# A minibinder against a Vulcanisaeta DUF779 domain-containing protein

Target sequence: MLNVSVEFGDDVKELIKNMKEKYGDIIIILGHGCCSPTEPQIYRASDFIVGSDYVEVGRVDDVPFYIERNLAESYNGWVLTLRVEPLNGAVDDSFSLDVLEGVRLRLGFKAMKVSLSKNLSMKLPQ

Starting binder sequence: PEWREVPARIEVDEDNIITVYEVVDGVDRIVGHNLPIDAKGYRPRVFVALDPEEDTFSVLLELIPQ

All structures and effects on binding described here were computed, and none has been tested experimentally.

## The pairing strand and its charged neighbours

The first round mutated the binder's glutamate 22 to valine, histidine 33 to tyrosine, leucine 60 to lysine and isoleucine 64 to glutamate, a predicted setback for binding. No reliable pose emerged. Leu60 had rested on the target's Thr81 and Gly108 to Lys110, and Ile64 on its Arg106, so introducing charges may have spoiled that packing. The starting sequence remained the working design, which changed only after a predicted gain.

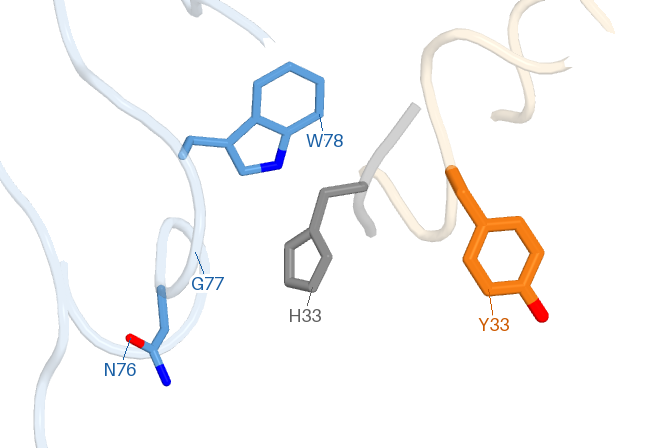
Histidine 33 to tyrosine, overlaid on the earlier pose near the target's Asn76, Gly77 and Trp78, with the old side chain gray, the new one orange and target residues blue. Here and below, any dashes link polar atoms that lie close in one sampled model; the text goes by what most predictions agree on, which may be fewer bonds.

Owing to leucine 60 to arginine and leucine 61 to methionine, the modelled complex weakened. Met61 preserved the backbone hydrogen bond to the target's Phe109. Arg60, however, retained only Thr81 among leucine's packing partners and approached the target's Arg83, suggesting a cost in both packing and charge repulsion.

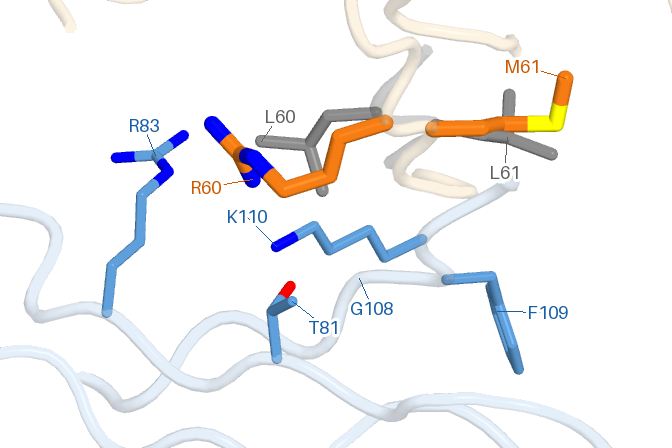
Leucine 60 to arginine and leucine 61 to methionine, with the target's Thr81, Arg83 and Gly108 to Lys110.

As a result of glutamate 22 to valine and aspartate 55 to glycine, predicted affinity decreased. Position 22 had no lasting target contact in either form. Gly55 still hydrogen-bonded to the backbone of the target's Leu116 but no longer packed against it, and glycine's flexibility may also have loosened the strand.

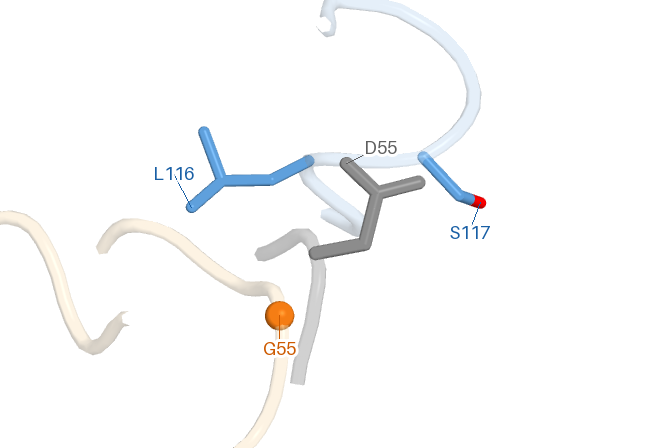
Aspartate 55 to glycine, beside the target's Leu116 and Ser117.

Relative to the working design, arginine 45 to tryptophan with aspartate 51 to serine made the predicted interaction much weaker, leaving no dependable pose. The pair removed a like charge near the target's Arg83, but also Asp51's salt bridge to its Lys113. That loss, or tryptophan's bulk, could have outweighed any relief from repulsion.

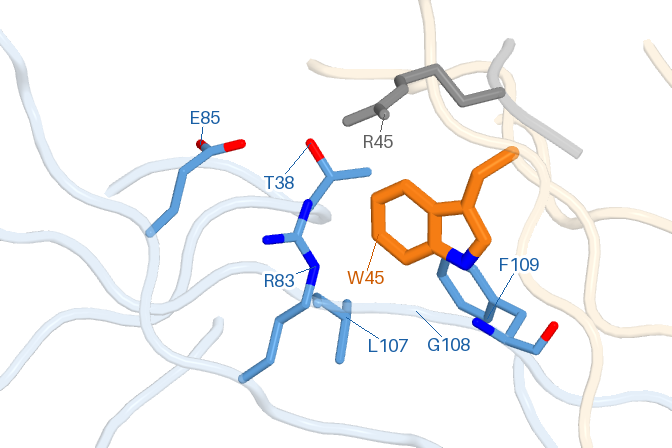
Arginine 45 to tryptophan, overlaid on the earlier pose near the target's Thr38, Arg83, Glu85 and Phe109.

Following valine 27 to leucine and glutamate 62 to aspartate, predicted binding was sharply reduced, and the binder could not be placed with confidence. Val27 had made no persistent contact, whereas Glu62 had formed a salt bridge with the target's Arg83 and leaned on its Arg106. Aspartate carries the same charge one methylene closer to the backbone, and perhaps could not reach.

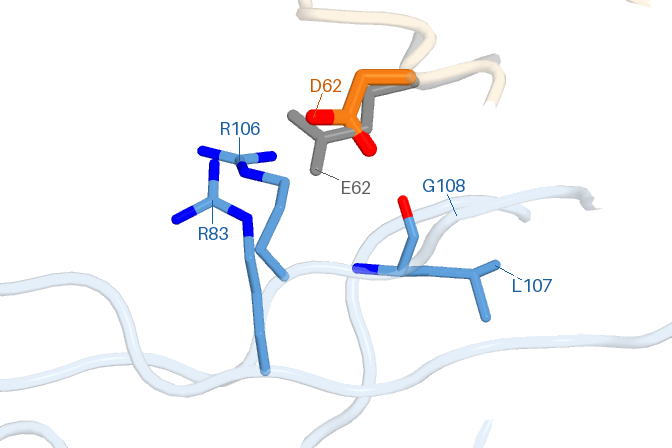
Glutamate 62 to aspartate, overlaid on the earlier pose near the target's Arg83 and Arg106 to Gly108.

## The aromatic patch and its surroundings

The next variant carried histidine 33 to phenylalanine and leucine 35 to proline, and the computed verdict was an improved binder. His33 had only grazed the target's Trp78, while Phe33 packed against its Ala111, plausibly a good match for a nonpolar ring. Pro35 gave up leucine's packing on the target's Tyr75, Trp78 and Phe109, but the binder's Pro36 moved from Ser74 onto Trp78, and its Phe47 met the target's Arg83. Both mutations entered the working design, their contributions unresolved.

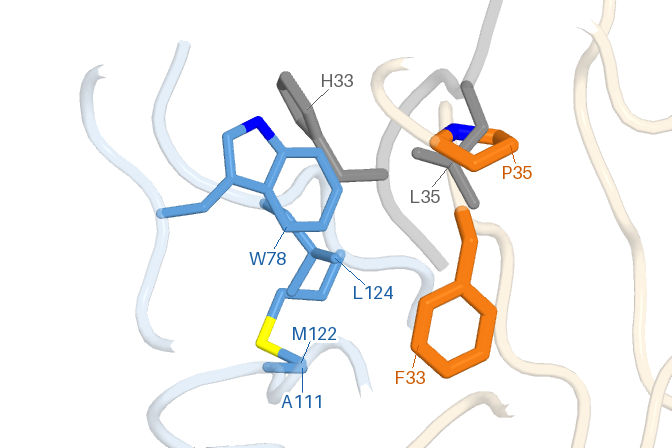
Histidine 33 to phenylalanine and leucine 35 to proline, with the old binder overlaid on the new pose near the target's Trp78, Ala111, Met122 and Leu124.

Isoleucine 37 to tyrosine with tyrosine 42 to glutamate counted as a major predicted loss, with no convincing pose. Ile37 had packed on the target's Tyr75, and Tyr42 on its Thr38. A larger ring at the first site may have crowded the interface, while a carboxylate at the second offered little nonpolar surface.

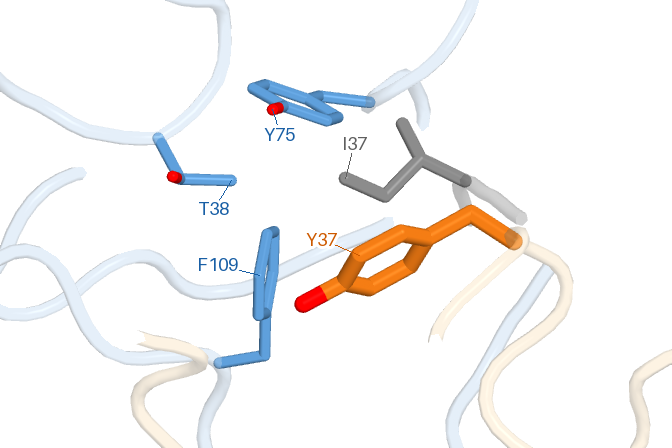
Isoleucine 37 to tyrosine, overlaid on the earlier pose near the target's Thr38, Tyr75 and Phe109.

With aspartate 28 to glutamate and isoleucine 30 to valine, the modelled complex stayed about as strong as before. Glu28 gained a glancing contact with the target's Asn119, while Val30 still brushed Asn119 but lost isoleucine's faint contact with Leu120. These conservative, peripheral mutations were not retained.

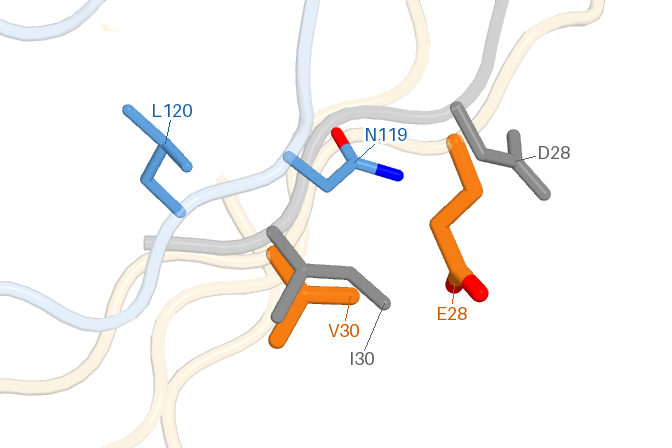
Isoleucine 30 to valine and aspartate 28 to glutamate, beside the target's Asn119 and Leu120.

After tyrosine 42 to asparagine, phenylalanine 47 to methionine, valine 59 to proline and leucine 61 to phenylalanine, predicted affinity fell steeply and the pose became uncertain. The binder's Val59 and Leu61 had paired with the backbone of the target's Ala111 and Phe109. Proline lacks an amide hydrogen and suits strands poorly, making it a likely culprit, although the rings that had lain against the target's Thr38 and Arg83 were also gone.

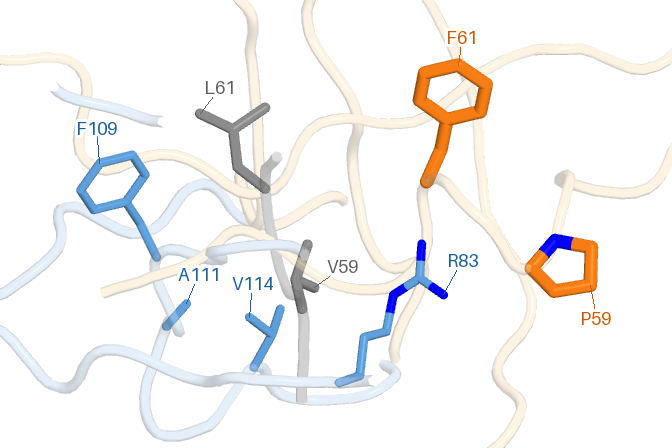
Leucine 61 to phenylalanine and valine 59 to proline, overlaid on the earlier pose near the target's Arg83, Phe109, Ala111 and Val114.

Compared with the working design, phenylalanine 33 to tryptophan, isoleucine 37 to valine, glutamate 54 to arginine and leucine 61 to glutamine made the computed interaction far weaker. Without a trustworthy pose, the cause remained open. Tryptophan might have overfilled the site by the target's Ala111, valine offered less surface to its Tyr75, and arginine put positive charge near its Lys113.

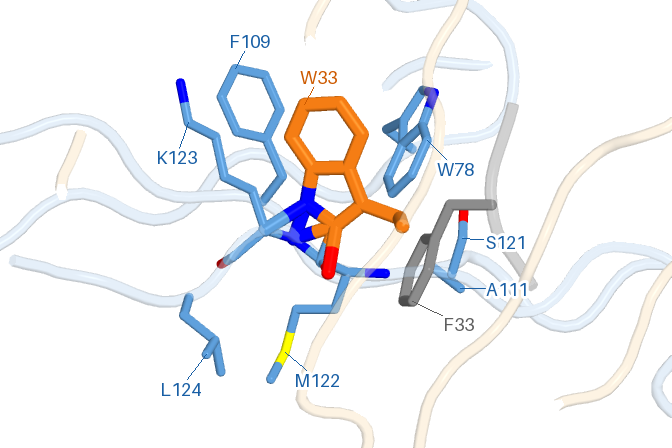
Phenylalanine 33 to tryptophan, with the target's Trp78, Phe109, Ala111 and Ser121 to Leu124.

## The strand register and flanking contacts

Following valine 59 to glutamine and proline 65 to alanine, predicted binding was greatly reduced, again without a settled pose. Val59 had paired with the target's Ala111, and Pro65 had packed on its Glu39. Valine's branched side chain favours strands and proline restrains the backbone, so either mutation could have loosened the binding edge.

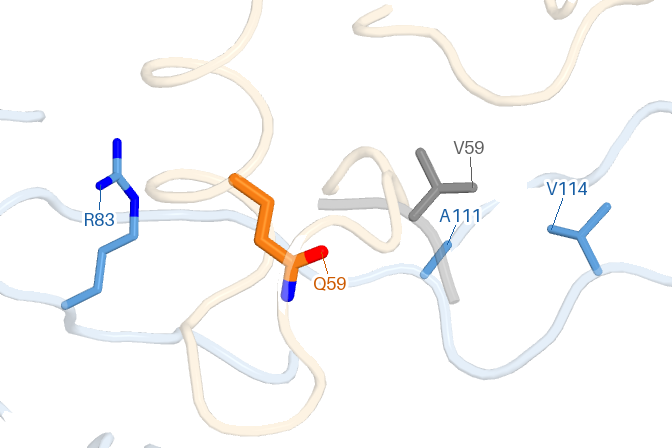
Valine 59 to glutamine, overlaid on the earlier pose near the target's Arg83, Ala111 and Val114.

For arginine 29 to tyrosine with glycine 32 to glutamine, the predicted verdict was a better binder. Arg29 had lacked a steady partner, but Tyr29 packed on the target's Ser117. Gly32 had skimmed the target's Ser121 and Met122, whereas Gln32 packed on Lys123 and hydrogen-bonded through its backbone to Lys113. These added contacts may explain the gain, and both mutations were kept. In this new working design, the binder's Leu63 paired with the target's Phe109, formerly Leu61's partner, indicating that the strand register had slid.

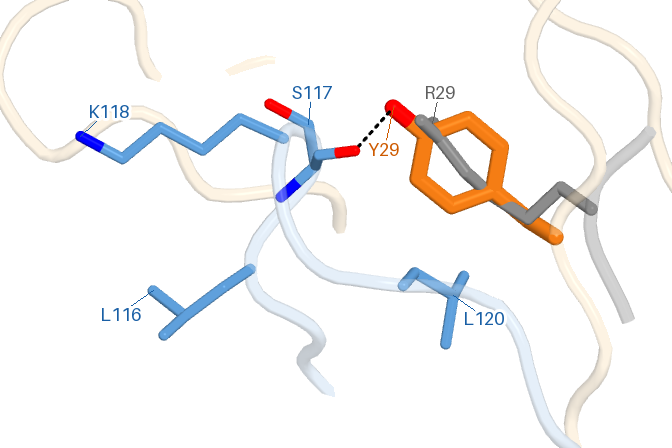
Arginine 29 to tyrosine, with the old binder overlaid on the new pose near the target's Leu116, Ser117, Lys118 and Leu120.

Leucine 63 to lysine with isoleucine 64 to asparagine amounted to a large predicted setback, and the pose shifted. Leu63 had packed on the target's Trp78 and paired with its Phe109, but Lys63 did neither and sat near its positively charged Arg106. Asn64 merely brushed Arg106, where isoleucine had packed on Arg83. This stretch appeared to favour nonpolar side chains.

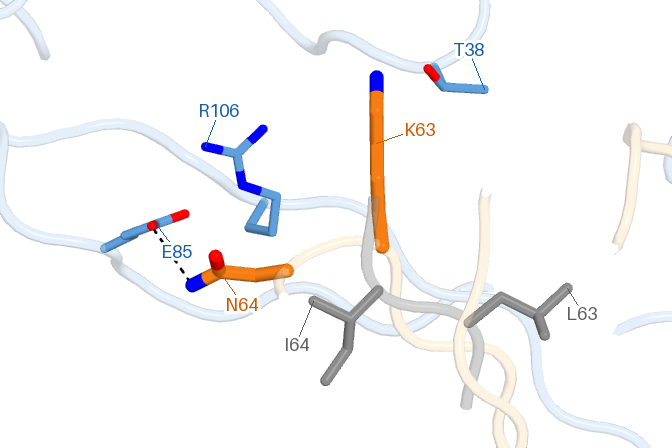
Leucine 63 to lysine and isoleucine 64 to asparagine, with the old binder overlaid on the new pose near the target's Thr38, Glu85 and Arg106.

Owing to tryptophan 3 to phenylalanine and glutamate 62 to lysine, the modelled complex weakened severely and had no reliable pose. Trp3 had packed on the target's Met112, while Glu62 had bridged to its Arg83 and rested on its Lys110. Reversing the charge beside those basic residues was the likelier cause.

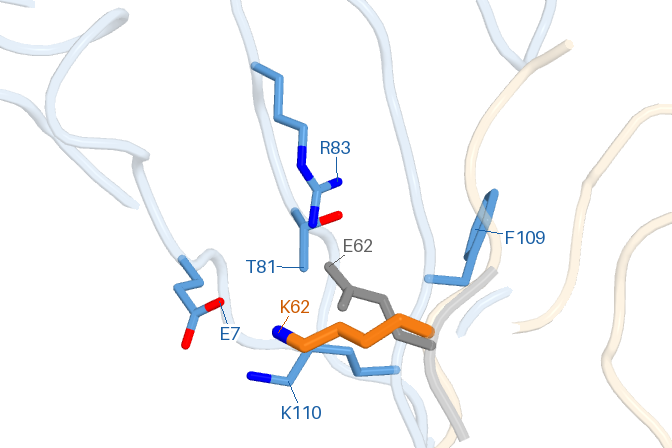
Glutamate 62 to lysine, overlaid on the earlier pose near the target's Glu7, Thr81, Arg83, Phe109 and Lys110.

As a result of tryptophan 3 to phenylalanine, tyrosine 29 to asparagine, asparagine 34 to glutamine and glutamine 66 to asparagine, predicted affinity increased. Phe3 maintained the packing on the target's Met112, strengthening the case against Lys62 in the previous round. Asn29 traded packing on the target's Ser117 for light contact with Ser115 and Leu120, and position 34 still grazed Trp78. Asn66 gained a hydrogen bond from its backbone to the target's Arg106. All four mutations were carried forward, though none could be credited individually.

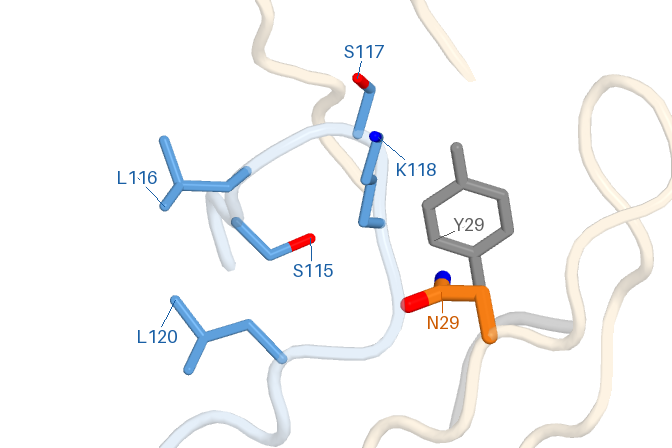
Tyrosine 29 to asparagine, with the target's Ser115 to Lys118 and Leu120.

Relative to the working design, proline 35 to isoleucine and aspartate 55 to asparagine made the predicted interaction much weaker. Ile35 packed on the target's Tyr75 instead of Trp78, and Asn55 hydrogen-bonded to the backbone of its Lys118 in place of the pairing with Ser117. The binder's Val59 and Leu61 slipped back to their original partners, and its Phe3 and Phe33 left the target's Met112. The working design stood.

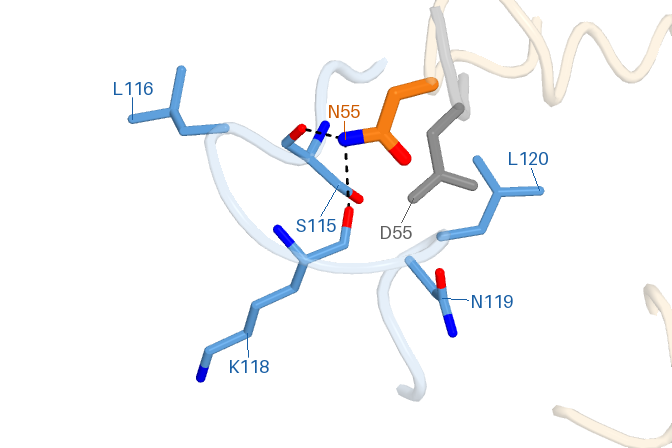
Aspartate 55 to asparagine, with the old binder overlaid on the new pose near the target's Ser115, Leu116 and Lys118 to Leu120.

## The interface as a whole

The best design came from round 15, with a confidently modelled interface and much better predicted binding than the starting sequence.

Final binder sequence: PEFREVPARIEVDEDNIITVYEVVDGVDNIVQFQPPIDAKGYRPRVFVALDPEEDTFSVLLELIPN

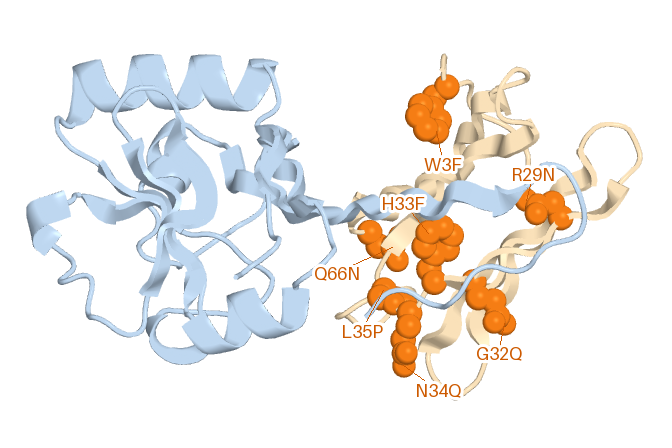
The final complex, with the target pale blue, the binder pale orange and side chains that differ from the start shown as orange spheres.

The predictions favoured a binder strand whose Asp55, Phe57, Val59, Leu61 and Leu63 paired through their backbones with the target's Ser117, Ser115, Lys113, Ala111 and Phe109, respectively. Along it, they favoured nonpolar side chains at positions 59 to 61, 63 and 64, and a full-length glutamate at 62 to reach the target's Arg83.

Beside the strand, the target's Tyr75, Trp78 and Phe109 were best served by the binder's nonpolar Phe33, Pro35, Pro36, Ile37 and Leu63 and the ring of Tyr42. The binder's Phe3, Phe33 and Leu60 covered the target's Met112.

Although mutations were always tested in combination, the predictions argued against positive charge at binder positions 60, 62 and 63, near the target's Arg83, Arg106 and Lys110. They also disfavoured proline in mid-strand, replacing Asp55, and exchanging well-packed nonpolar side chains for polar ones.